# A nanobody at the N-terminal region of RecX

Target, regulatory protein RecX from Planctobacterium marinum: MLIDDSPDKQLSQIREAAIRLLARREHSQQELLRKLLQKGFAAQLCETALADLQAQGYQSDLRFAQMFIRSRAAKFYGPGRITDELRQHQVVSSDSQKAMQEADIDWFELCKDALLRKFRSGTSDDWQVRQKQKRYLWQRGFSEDQIQYALNPD

Starting nanobody (VHH): QVQLQESGGGLVQAGGSLRLSCAASGHSLSTYDMGWFRQAPGKEREFVGAIYTRLGVPSYADSVKDRFTISRDNAKNTVYLEMNNLKPEDTAVYYCAAVRPGVKNLLSAKNYDYWGQGTQVTVSS

Folding the sequences together gives this model.
């Protein structure tokens, strides 16, 4: 549908579009802004509408982070990578840290599960295989302590 | 104030590709929102796509989505329209346009203040 030139009517169109997106799932403010700009709306009006939606509680970077962390952990990504991805969404570190704490994820066990999913035989005494396993878990964003836990069962 | 000149038009067979350029002089394009429009004979100018100076976000008309790409080269003060999988319906004079960011949408041609002279694109079947 065509975008109205009147600022007040355009703001209503922006609000309707944003609410439809938020009804499907949480969005970071940056992700929501990008999607609204892609529709052709005026940038200043998008920013105004998003500030209002955030103030009203319809949009929350904290709720986005909570959803995002659980989704990425379910795909066996570690906390370092997830934190970096939240930063790319411009979620402030206080929201990211709060969402990480509230998720209550056992990152040590998740790292072990990630290893076993990729390497069905589990750990290995072969130096070359262990280095490959370390690199894989590091690239997924697990910390050194979590990797050592995964590689040294029991 | 900013002066715009399109280039890169021509004749191409259906399924082919062209890249249009919009070179600016007088002022830097980095402070403008940019749009591409096209006009077939006897028709009004039709929105093709736009690129916001903020975040570099592009927007496209549904009819060209996934076939056309807008990009910007600030060092050359130029905006590009890469057109792939061209169809006879894409035949038109293509114009680039510029406007300072504001409160008006980028889809309407009347919201742009500066225009190029146009370049002809003809797609044969």
């Amino acid at each position: 549908m065509l975008i109205d030139d009147s600022p007040d009517k355009q703001l209503s169109q922006i609000r309707e579009a944003a609410i439809r997106l938020l009804a499907r799932r949480e969005h970071s403010q940056q992700e929501l802004l990008r999607k609204l700009l892609q529709k052709g709306f005026a940038a200043q009006l998008c920013e105004t509408a998003l500030a209002d939606l955030q103030a009203q509680g319809y949009q929350s970077d904290l709720r986005f982070a909570q959803m995002f962390i659980r989704s990425r952990a379910a795909k066996f990504y570690g906390p370092g990578r997830i934190t970096d991805e939240l930063r790319q969404h411009q979620v402030v570190s206080s929201d990211s840290q709060k969402a990480m704490q509230e998720a209550d994820i056992d990152w040590f066990e998740l790292c072990k599960d990630a290893l076993l999913r990729k390497f069905r035989s589990g750990t290995s005494d072969d130096w070359q295989v262990r280095q490959k396993q370390k690199r894989y878990l590091w690239q997924r964003g697990f910390s050194e302590d979590q990797i050592q836990y995964a590689l040294n069962p029991d | 104030q900013v002066q715009l000149q399109e280039s890169g038009g021509g004749l191409v067979q259906a399924g082919g590709s062209l890249r249009l350029s919009c070179a600016a002089s007088g002022h830097s394009l980095s402070t403008y929102d940019m749009g591409w429009f096209r006009q077939a004979p006897g028709k009004e100018r039709e929105f093709v796509g736009a690129i916001y100076t903020r975040l570099g976000v592009p927007s496209y008309a549904d009819s060209v989505k996934d076939r056309f790409t807008i990009s910007r080269d600030n060092a050359k003060n130029t905006v590009y329209l890469e057109m792939n999988n061209l169809k006879p319906e894409d035949t038109a004079v293509y114009y680039c346009a510029a406007v300072r960011p504001g409160v008006k949408n980028l889809l309407s041609a009347k919201n742009y203040d500066y225009w190029g002279q146009g370049t002809q694109v003809t797609v044969s079947s």

The site comprised RecX's N-terminal loop, including I3 and D5, and two helices joined by the G40–A42 turn. The nanobody's CDR2 lay against the turn and helices, reaching target L33, R34, L37, Q38 and E47. CDR3 met the same turn, target L45 and the N-terminal loop. Numbering is sequential along each chain and follows no antibody scheme.

All structures and outcomes here are computed predictions, with no measured affinities behind them. Each trial applied several swaps to the parent, the best design up to that point.

## CDR2 and CDR3 around the turn

Trial 1, Y52R/V57A/S59G/N111L, was predicted to destabilize the complex greatly. No reliable pose emerged. In the parent, binder Y52 packed against target L37, G40, F41 and A43 and hydrogen-bonded to the backbone of L37, G40 and F41. Binder V57 and S59 met target Q38, and N111 bonded to target D5. Losing the ring and trimming its neighbours may have stripped support from the turn.

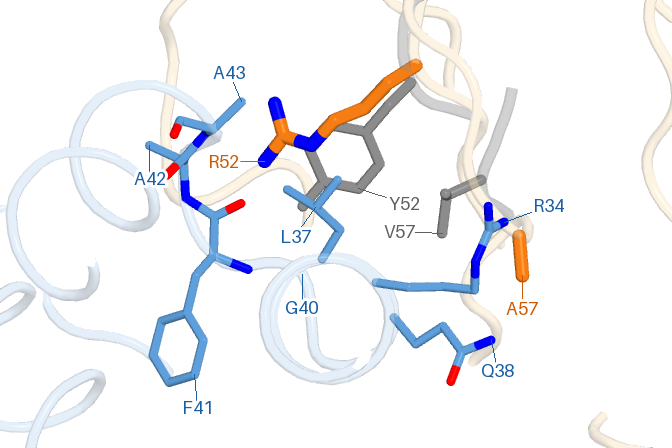
Y52R and V57A overlaid on the parent pose near target L37, Q38, G40 and F41, with old side chains gray, new ones orange and target residues blue. These views use one predicted model apiece and draw its polar contacts as dashes; the description keeps to bonds found in a majority of the models.

In trial 2, L55I/S59D/N105S/L106Y gave a large predicted destabilization and an uncertain pose. Binder N105 had hydrogen-bonded to target D5 and the I3 backbone, a span serine may be too short to cover. Binder L106 had paired backbone to backbone with target G40, where a bulky tyrosine might interfere.

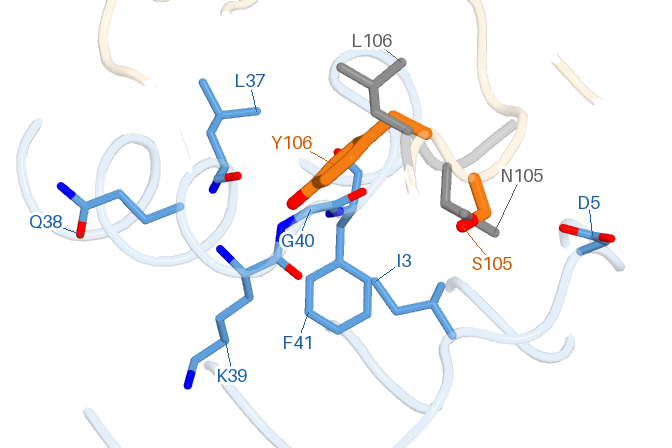
N105S and L106Y on the parent pose, beside target I3, D5 and G40.

Trial 3 introduced L55F/V103G/K104G/S108V and was predicted to be strongly destabilizing. The variant could not be placed reliably. Binder L55 had rested on target L33, and V103 on target L45, while K104 and S108 made only glancing contact. Consecutive glycines removed side chains and probably loosened CDR3.

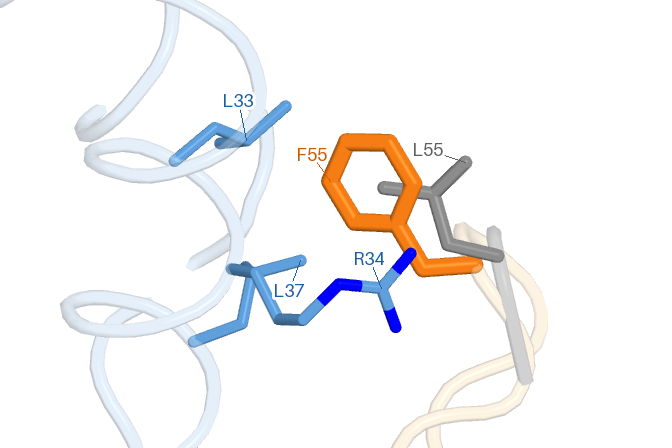
L55F on the parent pose, with target L33, R34 and L37.

S59L/L107Q/S108E, trial 4, was predicted to destabilize the complex severely, leaving its geometry unresolved. Binder S59 had hydrogen-bonded to the backbone of target Q38, which a leucine side chain cannot do. Binder L107 had covered target I3 and G40, and the new E108 may have brought like charge close to target D5.

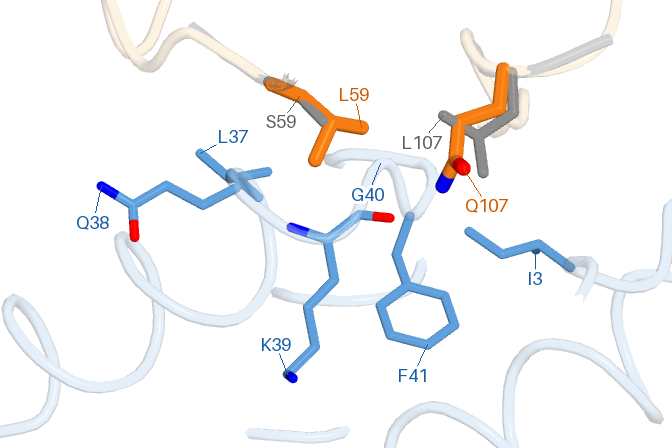
L107Q and S59L on the parent pose, near target I3, Q38 and G40.

For trial 5, Y52G/L55I/L106M/N111D, the prediction was a much less stable complex with no dependable pose. Glycine removed both the ring and the hydroxyl that binder Y52 had presented to the target turn. N111D put an acid where an amide had bonded to target D5, a possible source of repulsion.

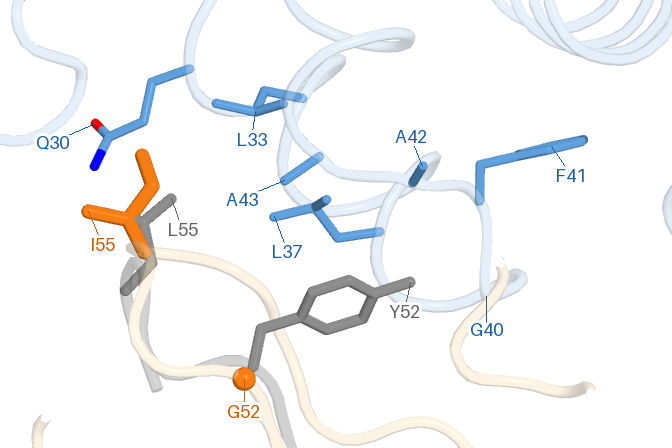
Y52G and L55I on the parent pose, among target L33, L37, G40 and F41.

Trial 6 combined Y52M/P58T/K104V/N105L and was predicted to destabilize the complex heavily. Its pose was uncertain. Binder P58 and K104 had only brushed target Q38 and A42, respectively. Binder Y52 and N105 had been hydrogen-bond partners for the turn and N-terminal loop, roles their nonpolar replacements were unlikely to fill.

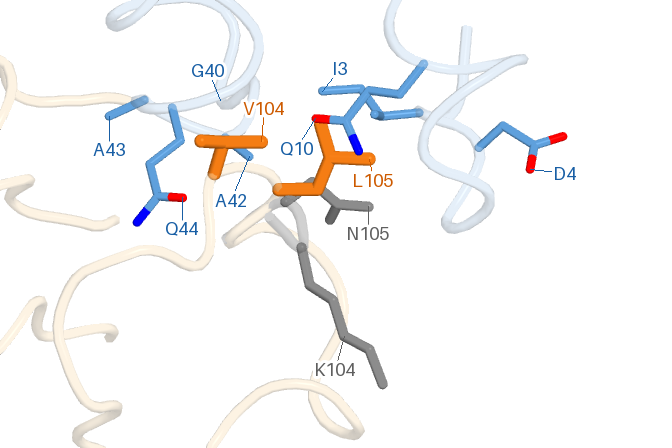
N105L and K104V on the parent pose, near target I3, Q10 and A42.

## The helix faces

Trial 7, L55Y/P58T/G102A/L107N, brought a large predicted loss of stability and no trustworthy pose. Binder L55 had touched target L33, L107 had packed against target I3 and G40, and G102 had skimmed target A42–Q44. Altered packing or a changed CDR3 shape could have contributed, but the swaps could not be separated.

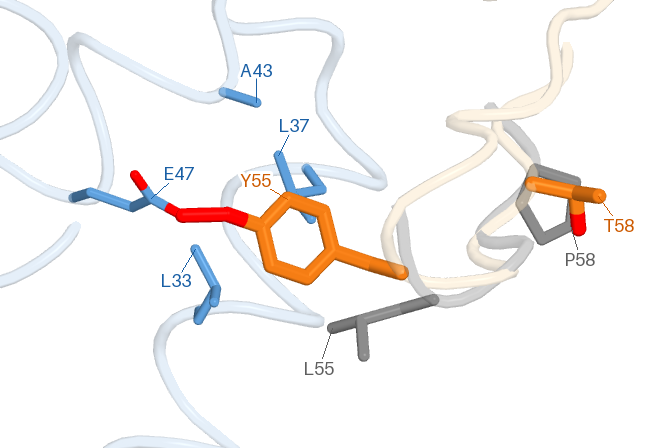
L55Y and P58T, with target L33, L37, A43 and E47.

With S59R/V103D/S108D, trial 8 was predicted to destabilize the complex sharply. New contacts could not be assigned. A long arginine replaced the compact binder serine at target Q38, and aspartate replaced the valine against target L45. Burying a charge against leucine is generally costly and may have been so here.

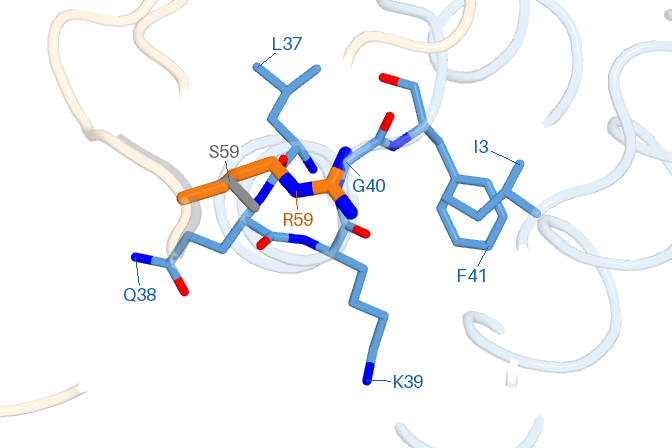
S59R on the parent pose, beside target L37, Q38 and K39.

The swaps of trial 9, V57S/G102S/L106Y, were predicted to be highly destabilizing and yielded no clear pose. Binder V57 had lain across target R34, L37 and Q38, a surface that a small polar serine would probably cover poorly. Tyrosine again added bulk at binder position 106, beside the backbone bond to target G40.

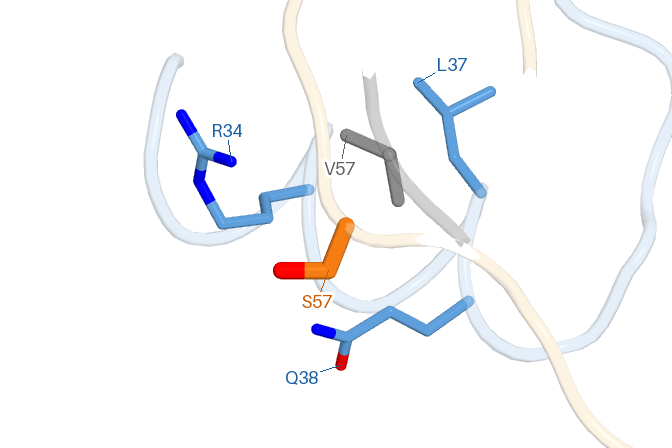
V57S on the parent pose, against target R34, L37 and Q38.

## CDR3 and the N-terminal loop

Trial 10, L55Y/V103L/N105R/L106V, was predicted to stabilize the complex, and the variant became the parent. Binder Y55 kept the contact with target L33, extended to L37 and hydrogen-bonded to E47, as suits a ring with a polar tip. Binder L103 retained target L45 and added P7, Q44 and a backbone hydrogen bond to Q10.

Binder R105 gave up the bond to the target I3 backbone but formed a salt bridge with D5, bonded to Q13 and packed against I3, Q10 and F41. Binder V106 kept its backbone bond to target G40 and now packed there too. Broader coverage plausibly explained the gain, although L55Y had not been enough in trial 7.

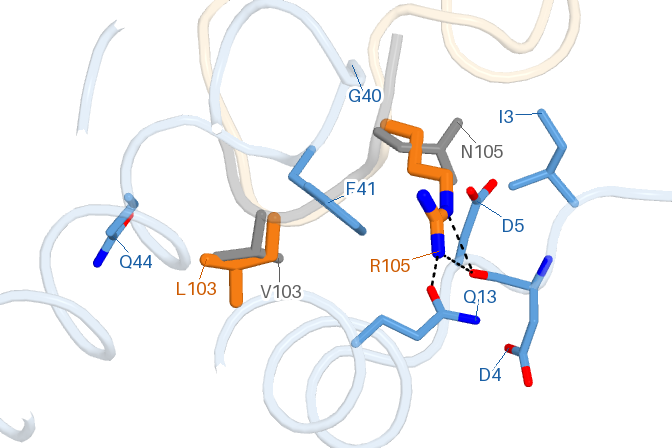
N105R and V103L, with target I3, D5, Q13, F41 and Q44.

In trial 11, P58T/G102E/L107N was predicted to stabilize the complex further, and all three swaps were carried forward. Binder T58 only grazed target Q38, and E102 only grazed target A42 and Q44, much like their predecessors. Binder N107 lost leucine's packing against target I3 and G40, leaving faint contact with K39 and G40. The contacts did not explain the improvement.

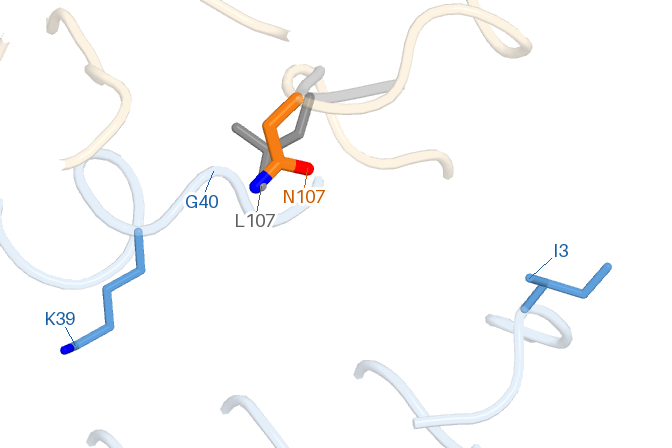
L107N beside target I3, K39 and G40.

Trial 12 made P101S/K104V/R105N, giving a predicted stabilization and a new parent. Binder S101, like the proline, had no lasting target contact, and V104 stayed marginal at target A42. Restoring binder N105 exchanged the salt bridge to target D5 for a hydrogen bond, dropped Q10 and Q13, and gave packing against I3 and F41.

Elsewhere, binder E102 gained backbone-to-backbone bonds with target A43 and Q44, while L103 let go of target P7, Q10 and L45. CDR3 seemed to have resettled, perhaps because removing proline freed its backbone, though no variant tested that swap alone.

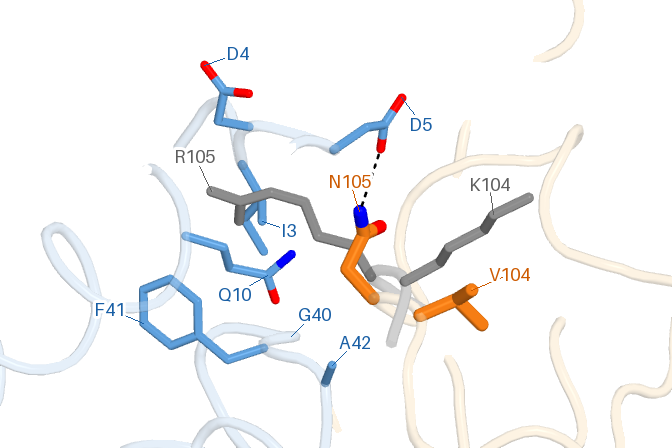
R105N and K104V, with target I3, D5, F41 and A42.

## The surfaces flanking the turn

V57M/L103A/S108G, trial 13, was predicted to destabilize the complex greatly. Binder M57 held target R34 and L37 but lost Q38, and A103 scarcely reached target Q44, where leucine had packed. Binder position 108 had no steady contact either way. Binder Y55 also lost target L37, A43 and its bond to E47, although R54 picked up target A43. The disturbance apparently spread beyond the swapped positions.

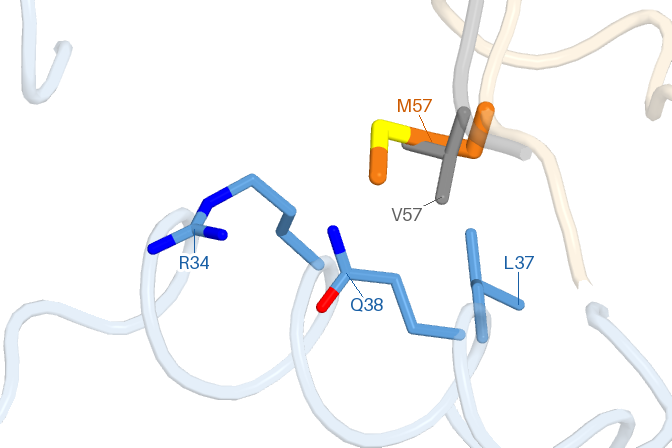
V57M against target R34, L37 and Q38.

Trial 14, L103I/V106A/N107D/S108F, produced a steep predicted fall in stability and no reliable pose. Binder L103 had packed against target Q44, and V106 against target G40, while N107 and S108 had little or no contact. Changed branching and a smaller side chain may have spoiled that fit, though the added charge or ring could also have mattered.

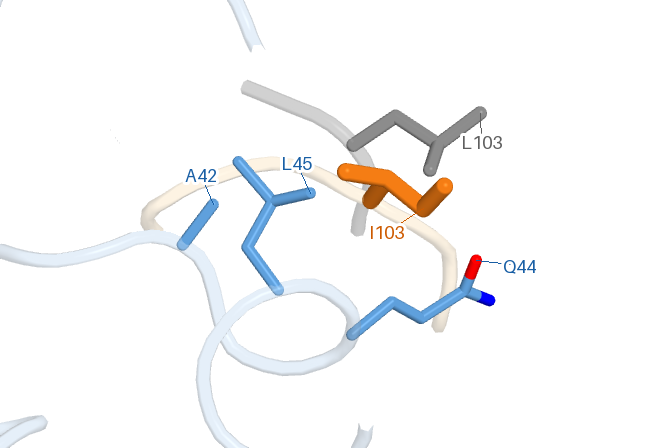
L103I near target A42, Q44 and L45.

For trial 15, Y55L/L103P/N107L, the complex was predicted to be strongly destabilized. Binder L55 kept only target L37, losing L33, A43 and the bond to E47. Binder P103 met target L45 instead of Q44, and L107 regained target I3 and G40. Meanwhile binder E102 lost its backbone bond to target A43, and binder Y52 and V57 lost packing against target G40 and Q38, respectively. The recovered contacts seemingly could not offset losses across both loops.

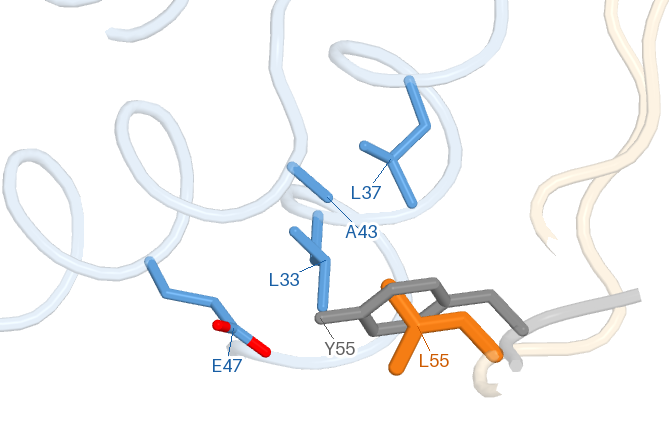
Y55L among target L33, L37, A43 and E47.

Trial 16 applied Y55A/T58V/S59D and was predicted to destabilize the complex severely, leaving the pose in doubt. Alanine could hardly span target L33, L37, A43 and E47 as binder Y55 had. Aspartate lacked the hydroxyl donor of binder S59, probably a poor match for the target Q38 backbone. Binder T58 had been peripheral.

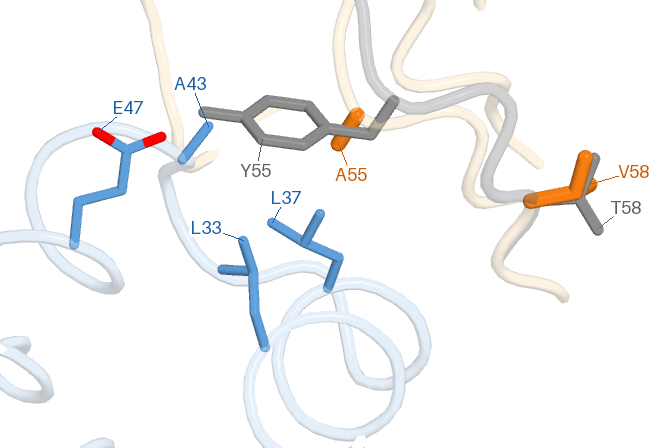
Y55A and T58V on the parent pose, with target L33, L37, A43 and E47.

In trial 17, Y52W/Y55K/E102Q led to a large predicted destabilization with no credible placement. Both binder tyrosines had combined packing with hydrogen bonds, Y52 at the target turn and Y55 at target E47. The larger tryptophan and flexible lysine may have matched neither geometry. Binder E102 had bonded to target A43 and Q44 through its backbone, which glutamine could in principle preserve.

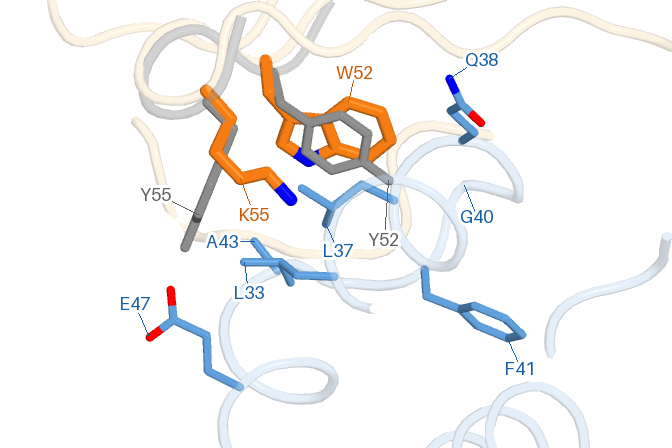
Y52W and Y55K on the parent pose, near target L37, G40, F41 and E47.

## The whole interface

The best design came from trial 12 and was predicted to form a far more stable complex than the start, with a confidently modelled interface. It carried L55Y/P58T/P101S/G102E/V103L/K104V/L106V/L107N.

Final nanobody: QVQLQESGGGLVQAGGSLRLSCAASGHSLSTYDMGWFRQAPGKEREFVGAIYTRYGVTSYADSVKDRFTISRDNAKNTVYLEMNNLKPEDTAVYYCAAVRSELVNVNSAKNYDYWGQGTQVTVSS

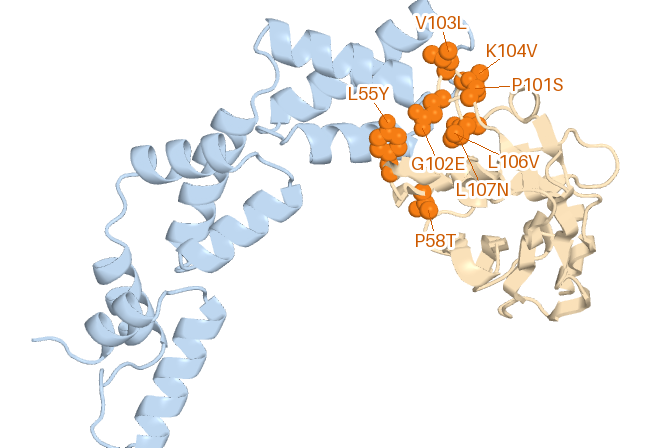
The whole final complex, with the target pale blue, the binder pale orange and side chains that differ from the start as orange spheres.

Because swaps always came in groups, the preferences at single positions remained inferences. In CDR2, the predictions favored tyrosine at 52 to pack and hydrogen-bond at the target turn, and tyrosine at 55 to link target L33 and L37 with E47. Around them they favored a compact hydrophobic V57 on the helix, a small hydroxyl-bearing S59 at target Q38, and a positive R54, never varied, opposite target E47.

In CDR3, they favored backbone pairing, from binder E102 to target A43 and Q44 and from V106 to target G40, with L103 packed against target Q44. Target D5 was met by the amide of binder N105 and the positive charge of the unvaried K110. Hydrophobic packing at binder position 107 appeared dispensable.

The predictions went against combinations that replaced binder Y52, V57 or S59, removed Y55 once present, shrank or charged position 103, or put tyrosine at 106. Every variant that changed binder S108 also fared poorly, though its contacts offered little explanation. Overall, they favored a binder that hydrogen-bonded to the exposed backbone around the RecX turn and fitted closely against the helices on either side.